Q: The target is dUTP diphosphatase from Paenibacillus, in a sequence that may be one domain of it: MKQPFHLKVGVKKLNDLATIPEYKSVGAAGFDLATTEDIIIPANSIFKSYDGEEIYLINNNSAIAGTGLSFEIPEGYELEVRGRSGNAFKYRVFSFNGTIDCDYRGEVKLLLMNFGDKDIEFKAGERVAQGVIKKIEQVTFIEKEELSETERGENGLGSTGLKA
The binder is a 65-residue minibinder that starts as: MSIAQQIAQIFENIGHEDLDEAIRLLKEYGDVDVAIEKAQNSEDETLRQLAYVMEALKEQAERMQ

Here is the predicted structure of the unmutated complex.
Amino acid sequence: MKQPFHLKVGVKKLNDLATIPEYKSVGAAGFDLATTEDIIIPANSIFKSYDGEEIYLINNNSAIAGTGLSFEIPEGYELEVRGRSGNAFKYRVFSFNGTIDCDYRGEVKLLLMNFGDKDIEFKAGERVAQGVIKKIEQVTFIEKEELSETERGENGLGSTGLKA
Amino acid sequence: MSIAQQIAQIFENIGHEDLDEAIRLLKEYGDVDVAIEKAQNSEDETLRQLAYVMEALKEQAERMQ
Repeated sequence: MKQPFHLKVGVKKLNDLATIPEYKSVGAAGFDLATTEDIIIPANSIFKSYDGEEIYLINNNSAIAGTGLSFEIPEGYELEVRGRSGNAFKYRVFSFNGTIDCDYRGEVKLLLMNFGDKDIEFKAGERVAQGVIKKIEQVTFIEKEELSETERGENGLGSTGLKA
Repeated sequence: MSIAQQIAQIFENIGHEDLDEAIRLLKEYGDVDVAIEKAQNSEDETLRQLAYVMEALKEQAERMQ
């Protein structure tokens, strides 16, 4: 299990500012995705509603950043875009999740939102999200009138932990 | 309106499905500190990141009170 990862994923730079992703370590689940643009994500703003009740509204505090990358993902896999915990912790910046299907050849773009009260700037080349290659299964559904019994049964939401 | 309700409304106004579990925690417990604690301890990495987001919004909401 200490052998190099063997799955090959094609990647194309769509412009000269794009950076080929790298894993930070041999065991890392995700690789960093960098913006190809200088972006400023405005601070969060909270406003009162017209009705005089205090209702908090987020002003326009988001940005879309291009990675300059297109991927050739093997059949049976997807690319999941995720936020970076460091950005959430340090900057209060959240990158919304995205699923990139194996047949998508367009640029991977990142939707970032700033939930902090300070403008956050990222320069071209800075890492603003991460990607994870995931194996997936498409299935054939078999309709059944009865399902097998399990200890969990119909319980959800961590069936052993949450009490009303 | 409680801070938990204010943050839930902010998330609802954004309307992205990634925020749905955080909204549920805020509404179920009605206490932003409890919702943050639950999110911080989640197996879901996205929800753990949203704990930091809720913390930031809590601080801002407290400033407005």
Every structure here is computed, and every verdict on binding is a prediction read from a modelled interface, not a measurement. For the first round, how's binding affected by Leu19Phe?

A: Positively, by prediction: a plain gain, so Phe19 is carried forward. Residue 19 is on the binder's second helix. Leu19 packs only on the target's Phe96, while Phe19 reaches Phe94, Phe96 and Phe115. A larger aromatic side chain probably suits this cluster of target aromatics better. Elsewhere, the binder's Glu59 gains a salt bridge with the target's Arg92, and Asp18 loses its packing on Phe96.

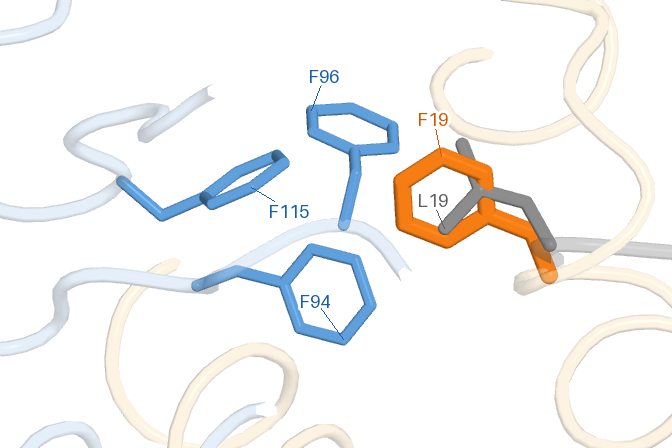
Leu19Phe beside the target's Phe94, Phe96 and Phe115, with the old side chain gray, the new one orange and the target's residues blue. In every panel, a dashed line is a polar contact in that particular model; a bond that most other predictions lack is treated as absent in the text.

Q: Can I order Glu45Lys + Ala56Gln, made on the incumbent with Phe19, without worrying about losing binding?

A: No, binding likely drops, and the predicted loss is large. The incumbent stays. Both residues are on helix 4. Glu45 hydrogen-bonds to the target's Gln130 and to the backbone of Ser85, and in the starting model it also pairs with Arg82. Ala56 packs on Arg92. With both changes the model no longer settles on a believable pose. Lysine reverses the charge at 45 in a region rich in arginine, which may be the trouble, but the round doesn't separate it from Gln56.

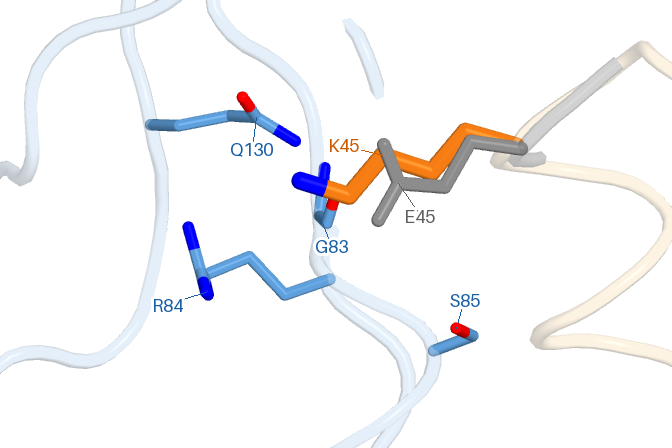
Glu45Lys, laid onto the earlier design's pose, near the target's Gly83, Arg84, Ser85 and Gln130.

Q: Would Met1Gln + Leu50Thr be considered an affinity-maturing change?

A: No, it's predicted to erode affinity, and by a lot; the incumbent stays. Met1, at the binder's loose start, only grazes the target's Glu53 and Ile55. Leu50, on helix 4, packs on Phe94. The pair leaves no trustworthy pose. Threonine is smaller and more polar than leucine, so weaker packing against Phe94 is a plausible cause, though Gln1 came along and its share is unknown.

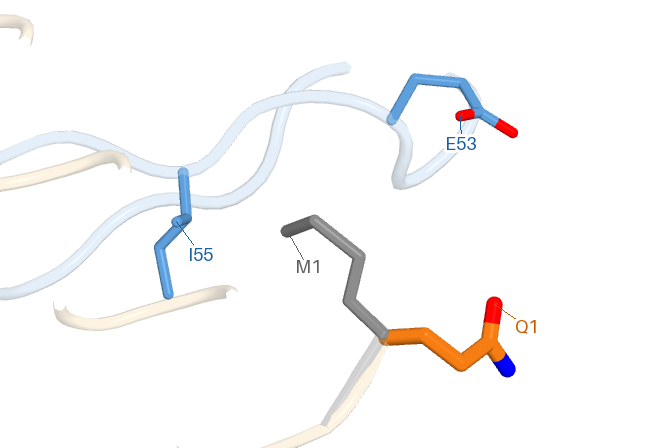
Met1Gln, laid onto the earlier design's pose, near the target's Glu53 and Ile55.

Q: I would like to ask, if you don't mind, whether Leu50Phe + Leu57Asp is bad news for the binding of the binder.

A: Yes, it's bad news as modelled: a large drop, and neither change is kept. Leu50 sits against Phe94, and Leu57, further along helix 4, packs on the target's Ile46 and Phe115. The altered binder has no reliable pose. Asp57 puts a negative charge where a greasy side chain meets greasy neighbours, which likely hurts. Whether Phe50 adds to the damage can't be told from the pair.

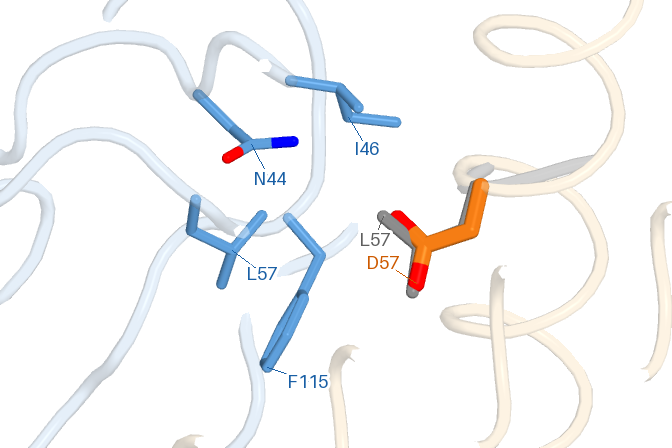
Leu57Asp, laid onto the earlier design's pose, near the target's Asn44, Ile46, Leu57 and Phe115.

Q: Would the Ala61Leu variant bind the target weaker than the incumbent, or stronger?

A: Weaker, most likely, and by a wide margin in the prediction. Ala61 stays. It lies on helix 4 and makes only slight contact with the target's Ile46. Leucine offers more greasy surface to an isoleucine, so on chemistry alone it looks reasonable, yet the modelled complex loses its dependable pose. The contacts don't explain why.

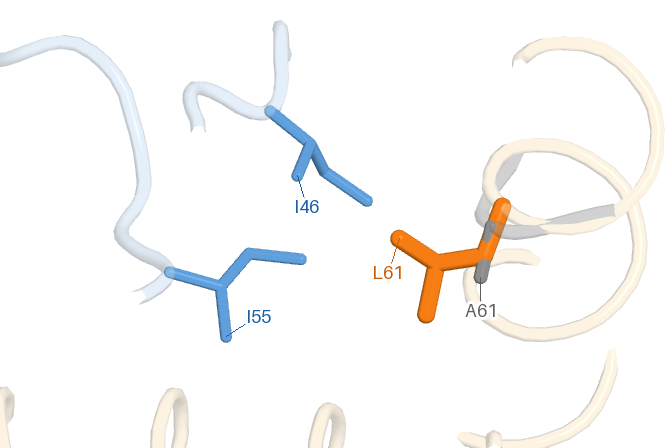
Ala61Leu, laid onto the earlier design's pose, near the target's Ile46 and Ile55.

Q: How's binding affected by Arg48Met + Gln49Leu?

A: Negatively, the model suggests: a plain loss, so the incumbent holds. Arg48, on helix 4, just brushes the target's Ser85, and Met48 finds no lasting contact. Next to it, Gln49 packs on Gly83, Arg84, Ser85, Ala88 and Phe94 and hydrogen-bonds to the backbone of Ser95. Leu49 keeps most of that packing but loses Arg84 and the hydrogen bond. Leucine's side chain can't hydrogen-bond, which may account for part of the loss; Met48 may account for some too.

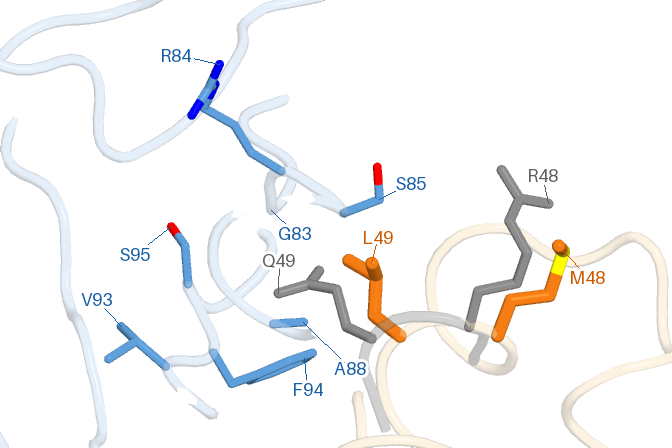
Arg48Met + Gln49Leu near the target's Gly83, Ser85, Ala88 and Phe94.

Q: Can I order Met64Leu without worrying about losing binding?

A: Yes, binding should hold steady, according to the prediction. With no gain to show, the change isn't carried forward. Met64, near the end of helix 4, packs on the target's Ile46 and Lys48. Leu64 does the same, and its own backbone adds a hydrogen bond to Lys48. Against that, the binder's Ile10 loses its packing on Ile46, and Asn13 loses a hydrogen bond to the backbone of Ile55. Both side chains are greasy and similar in size, which fits the even result.

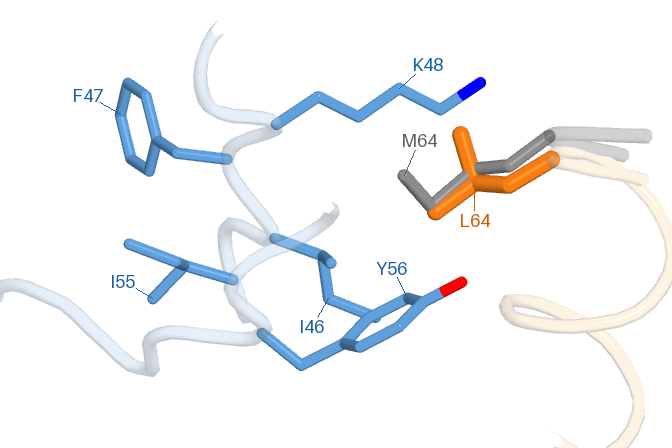
Met64Leu near the target's Ile46, Phe47, Lys48, Ile55 and Tyr56.

Q: Would Met54Leu be considered an affinity-maturing change?

A: No, affinity is predicted to erode badly, and Met54 stays. This helix 4 residue has no steady contact with the target, yet with Leu54 the model can't place the binder with confidence. Nothing at the interface accounts for that. The side chain may matter to the binder's own packing, but that is a guess.

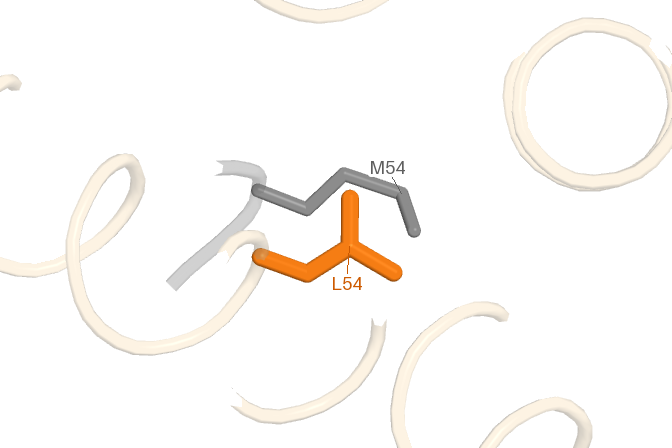
Met54Leu, with no target residue close enough to be drawn.

Q: I would like to ask, if you don't mind, whether Leu50Ile + Tyr52Gly is bad news for the binding of the binder.

A: Yes, bad news, with a large predicted loss; the incumbent is unchanged. Leu50 packs on the target's Phe94, and Tyr52, also on helix 4, packs on Ala88 and Phe89. The double variant has no convincing pose. Glycine has no side chain to replace the tyrosine's ring, a likely source of harm. Ile50 is a milder swap, but its effect isn't isolated here.

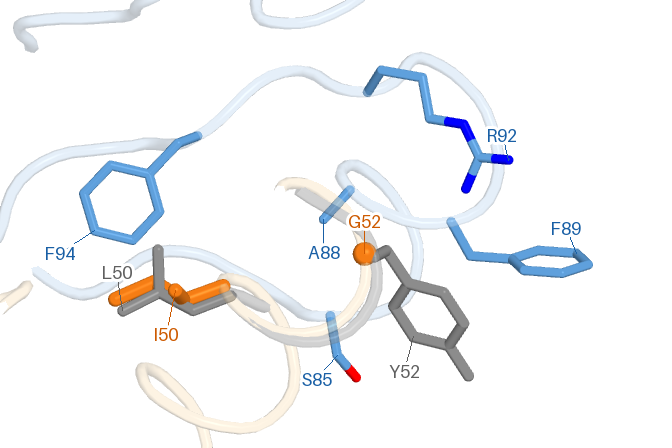
Leu50Ile + Tyr52Gly, laid onto the earlier design's pose, near the target's Ala88, Phe89 and Phe94.

Q: Would the Phe19Tyr variant bind the target weaker than the incumbent, or stronger?

A: Weaker, most likely, and the modelled gap is large. Phe19 remains, packed on the target's Phe94, Phe96 and Phe115. Tyrosine keeps the aromatic ring and adds a polar hydroxyl, and the confident pose is gone. That hydroxyl probably sits poorly among three phenylalanines. The change stands alone, so the predicted loss belongs to it.

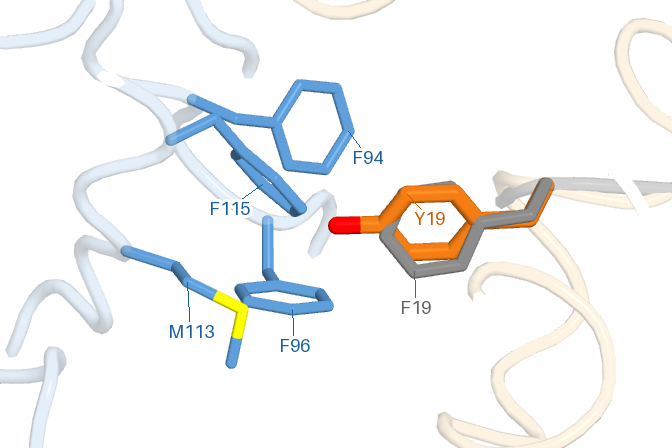
Phe19Tyr, laid onto the earlier design's pose, near the target's Phe94, Phe96, Met113 and Phe115.

Q: How's binding affected by Asp18His?

A: Negatively, and strongly so in the prediction; Asp18 stays. On helix 2, Asp18 packs on the target's Phe94 and Asn97 and hydrogen-bonds to the backbone of Asn97. His18 keeps all of this and even adds packing on Phe96. The contact list therefore looks no poorer, and it doesn't explain the drop.

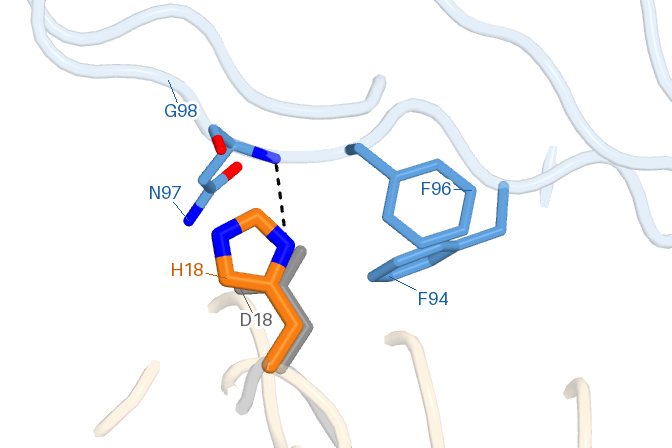
Asp18His near the target's Phe94, Phe96, Asn97 and Gly98.

Q: Can I order Met1Leu + Thr46Asn without worrying about losing binding?

A: No, binding likely drops, a plain loss by prediction, and the incumbent stays. Leu1 grazes the target's Glu53 and Ile55 just as Met1 does. On helix 4, Thr46 packs on Phe94 and hydrogen-bonds to Asn97; Asn46 keeps the packing but loses the hydrogen bond. That missing polar contact is the likelier reason, though the two changes weren't tried apart.

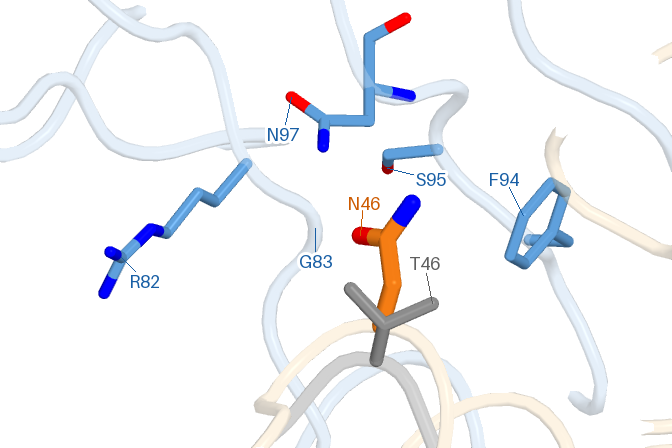
Thr46Asn near the target's Arg82, Gly83, Phe94, Ser95 and Asn97.

Q: Would Asp18Asn + Ala61Leu be considered an affinity-maturing change?

A: Yes, it's predicted to mature affinity, a plain gain, and both changes are carried forward. Asn18 keeps Asp18's contacts: packing on the target's Phe94 and Asn97, and the hydrogen bond to the backbone of Asn97. Leu61 now packs properly on Ile46, where Ala61 only grazed it, and the binder's Gln6 gains a hydrogen bond to Lys48. Ala61Leu alone was predicted to lose heavily, so its benefit appears to depend on Asn18. Removing the negative charge at 18 may be what helps, but Asn18 hasn't been tried alone.

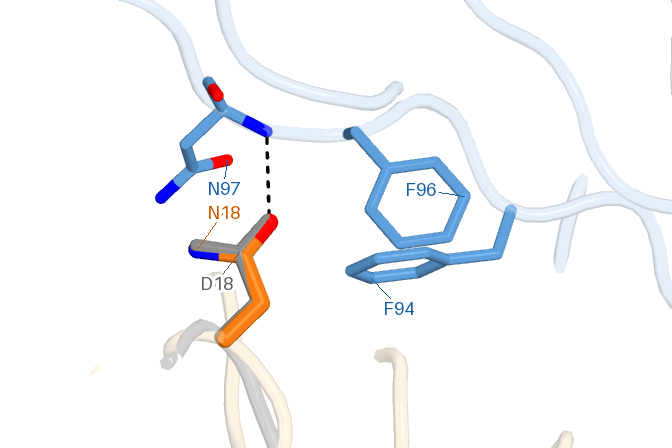
Asp18Asn near the target's Phe94, Phe96 and Asn97.

Q: I would like to ask, if you don't mind, whether Asn18Asp + Leu50Ile, on the incumbent that now has Asn18 and Leu61, is bad news for the binding of the binder.

A: Yes, it's bad news, with a large expected loss; Asn18 and Leu50 stay. Asn18 touches the target's Phe94 and Asn97, and Leu50 packs on Phe94, but the variant has no dependable pose. Asp18 together with Leu61 simply recreates the failed Ala61Leu design, so Asp18 is enough to explain the fall. What Ile50 contributes remains unknown.

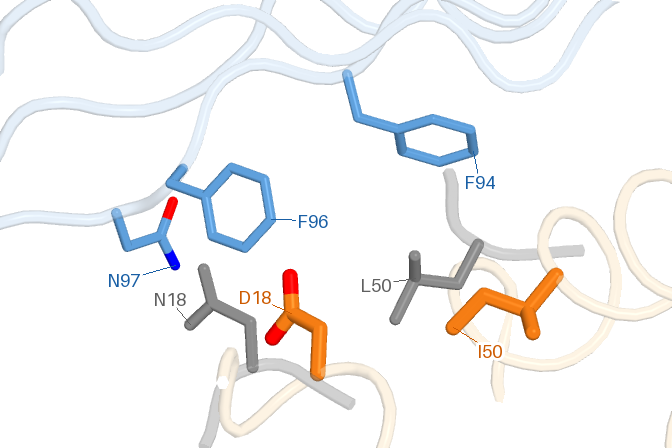
Asn18Asp + Leu50Ile near the target's Phe94, Phe96 and Asn97.

Q: Would the Glu45Asp + Leu61Tyr variant bind the target weaker than the incumbent, or stronger?

A: Weaker, most likely, by a plain margin in the model, so neither change is kept. Glu45 has a salt bridge with the target's Arg82 and a hydrogen bond to Gln130. Asp45 keeps the salt bridge but loses Gln130, perhaps because its side chain is shorter. Tyr61 trades Ile46 for Ile55, while the binder's Gln9 loses its contacts with Ile55 and Gln6 its hydrogen bond to Lys48. New contacts from Asn18 to Asn97 and from Met64 to Phe47 don't make up for it. The blame can't be divided between the two.

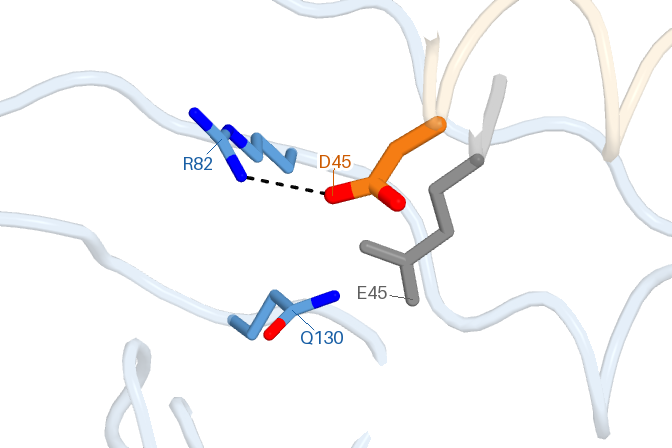
Glu45Asp near the target's Arg82 and Gln130.

Q: How's binding affected by Phe11Ile + His16Tyr?

A: Negatively, with a large predicted drop; the incumbent stands. Phe11, on helix 1, only skims the target's Phe115, and His16, in the loop after it, packs on Phe96. No credible pose survives the pair. Tyrosine is aromatic too, so lost aromaticity at 16 isn't the answer; Ile11 does give up a ring, but the contacts don't settle which change matters.

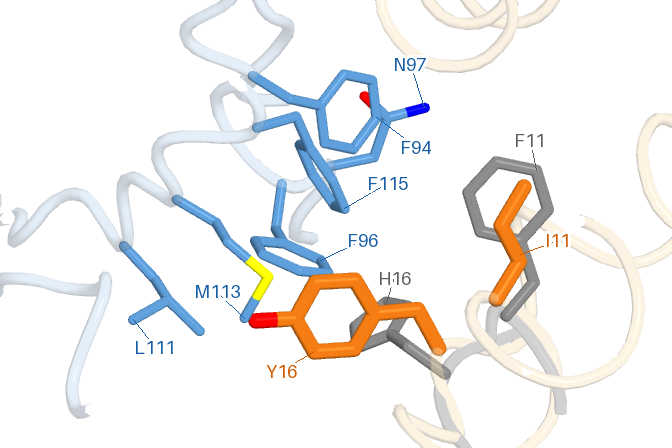
Phe11Ile + His16Tyr, laid onto the earlier design's pose, near the target's Phe94, Phe96 and Phe115.

Q: That was the last round. Which design is the overall best?

A: The incumbent with Asn18, Phe19 and Leu61. It is predicted to bind far better than the start, with a confident modelled interface. Its sequence: MSIAQQIAQIFENIGHENFDEAIRLLKEYGDVDVAIEKAQNSEDETLRQLAYVMEALKEQLERMQ

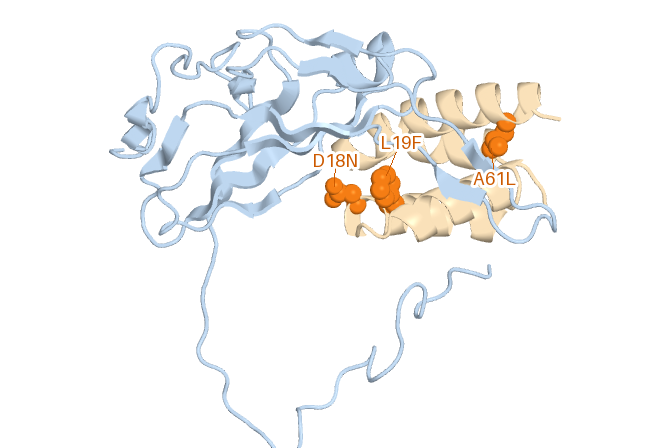
The whole final complex, target pale blue and binder pale orange, with the side chains that differ from the start as orange spheres.

Q: So what does this target want from a binder?

A: The predictions favor a greasy, aromatic-friendly face against the target's Phe94, Phe96 and Phe115. Position 19 wants phenylalanine: leucine does less and tyrosine fails. Leu50 and Leu57 are best left greasy, though every change there came in a pair. Tyr52 covers Ala88 and Phe89, and glycine is a poor bet.

Around that face, polar partners need matching. Glu45 serves Arg82 and Gln130, so avoid lysine, and probably aspartate. Glu55 and Glu59 pair with Arg92, and Arg63 with Asp117. Thr46 and Gln49 seem worth keeping for their hydrogen bonds.

At the Ile46 edge, position 64 accepts methionine or leucine, and Leu61 is favored only alongside Asn18. Avoid histidine at 18, and aspartate there once Leu61 is in place. Finally, leave Met54 alone: a residue that doesn't touch the target can still matter to the predicted complex.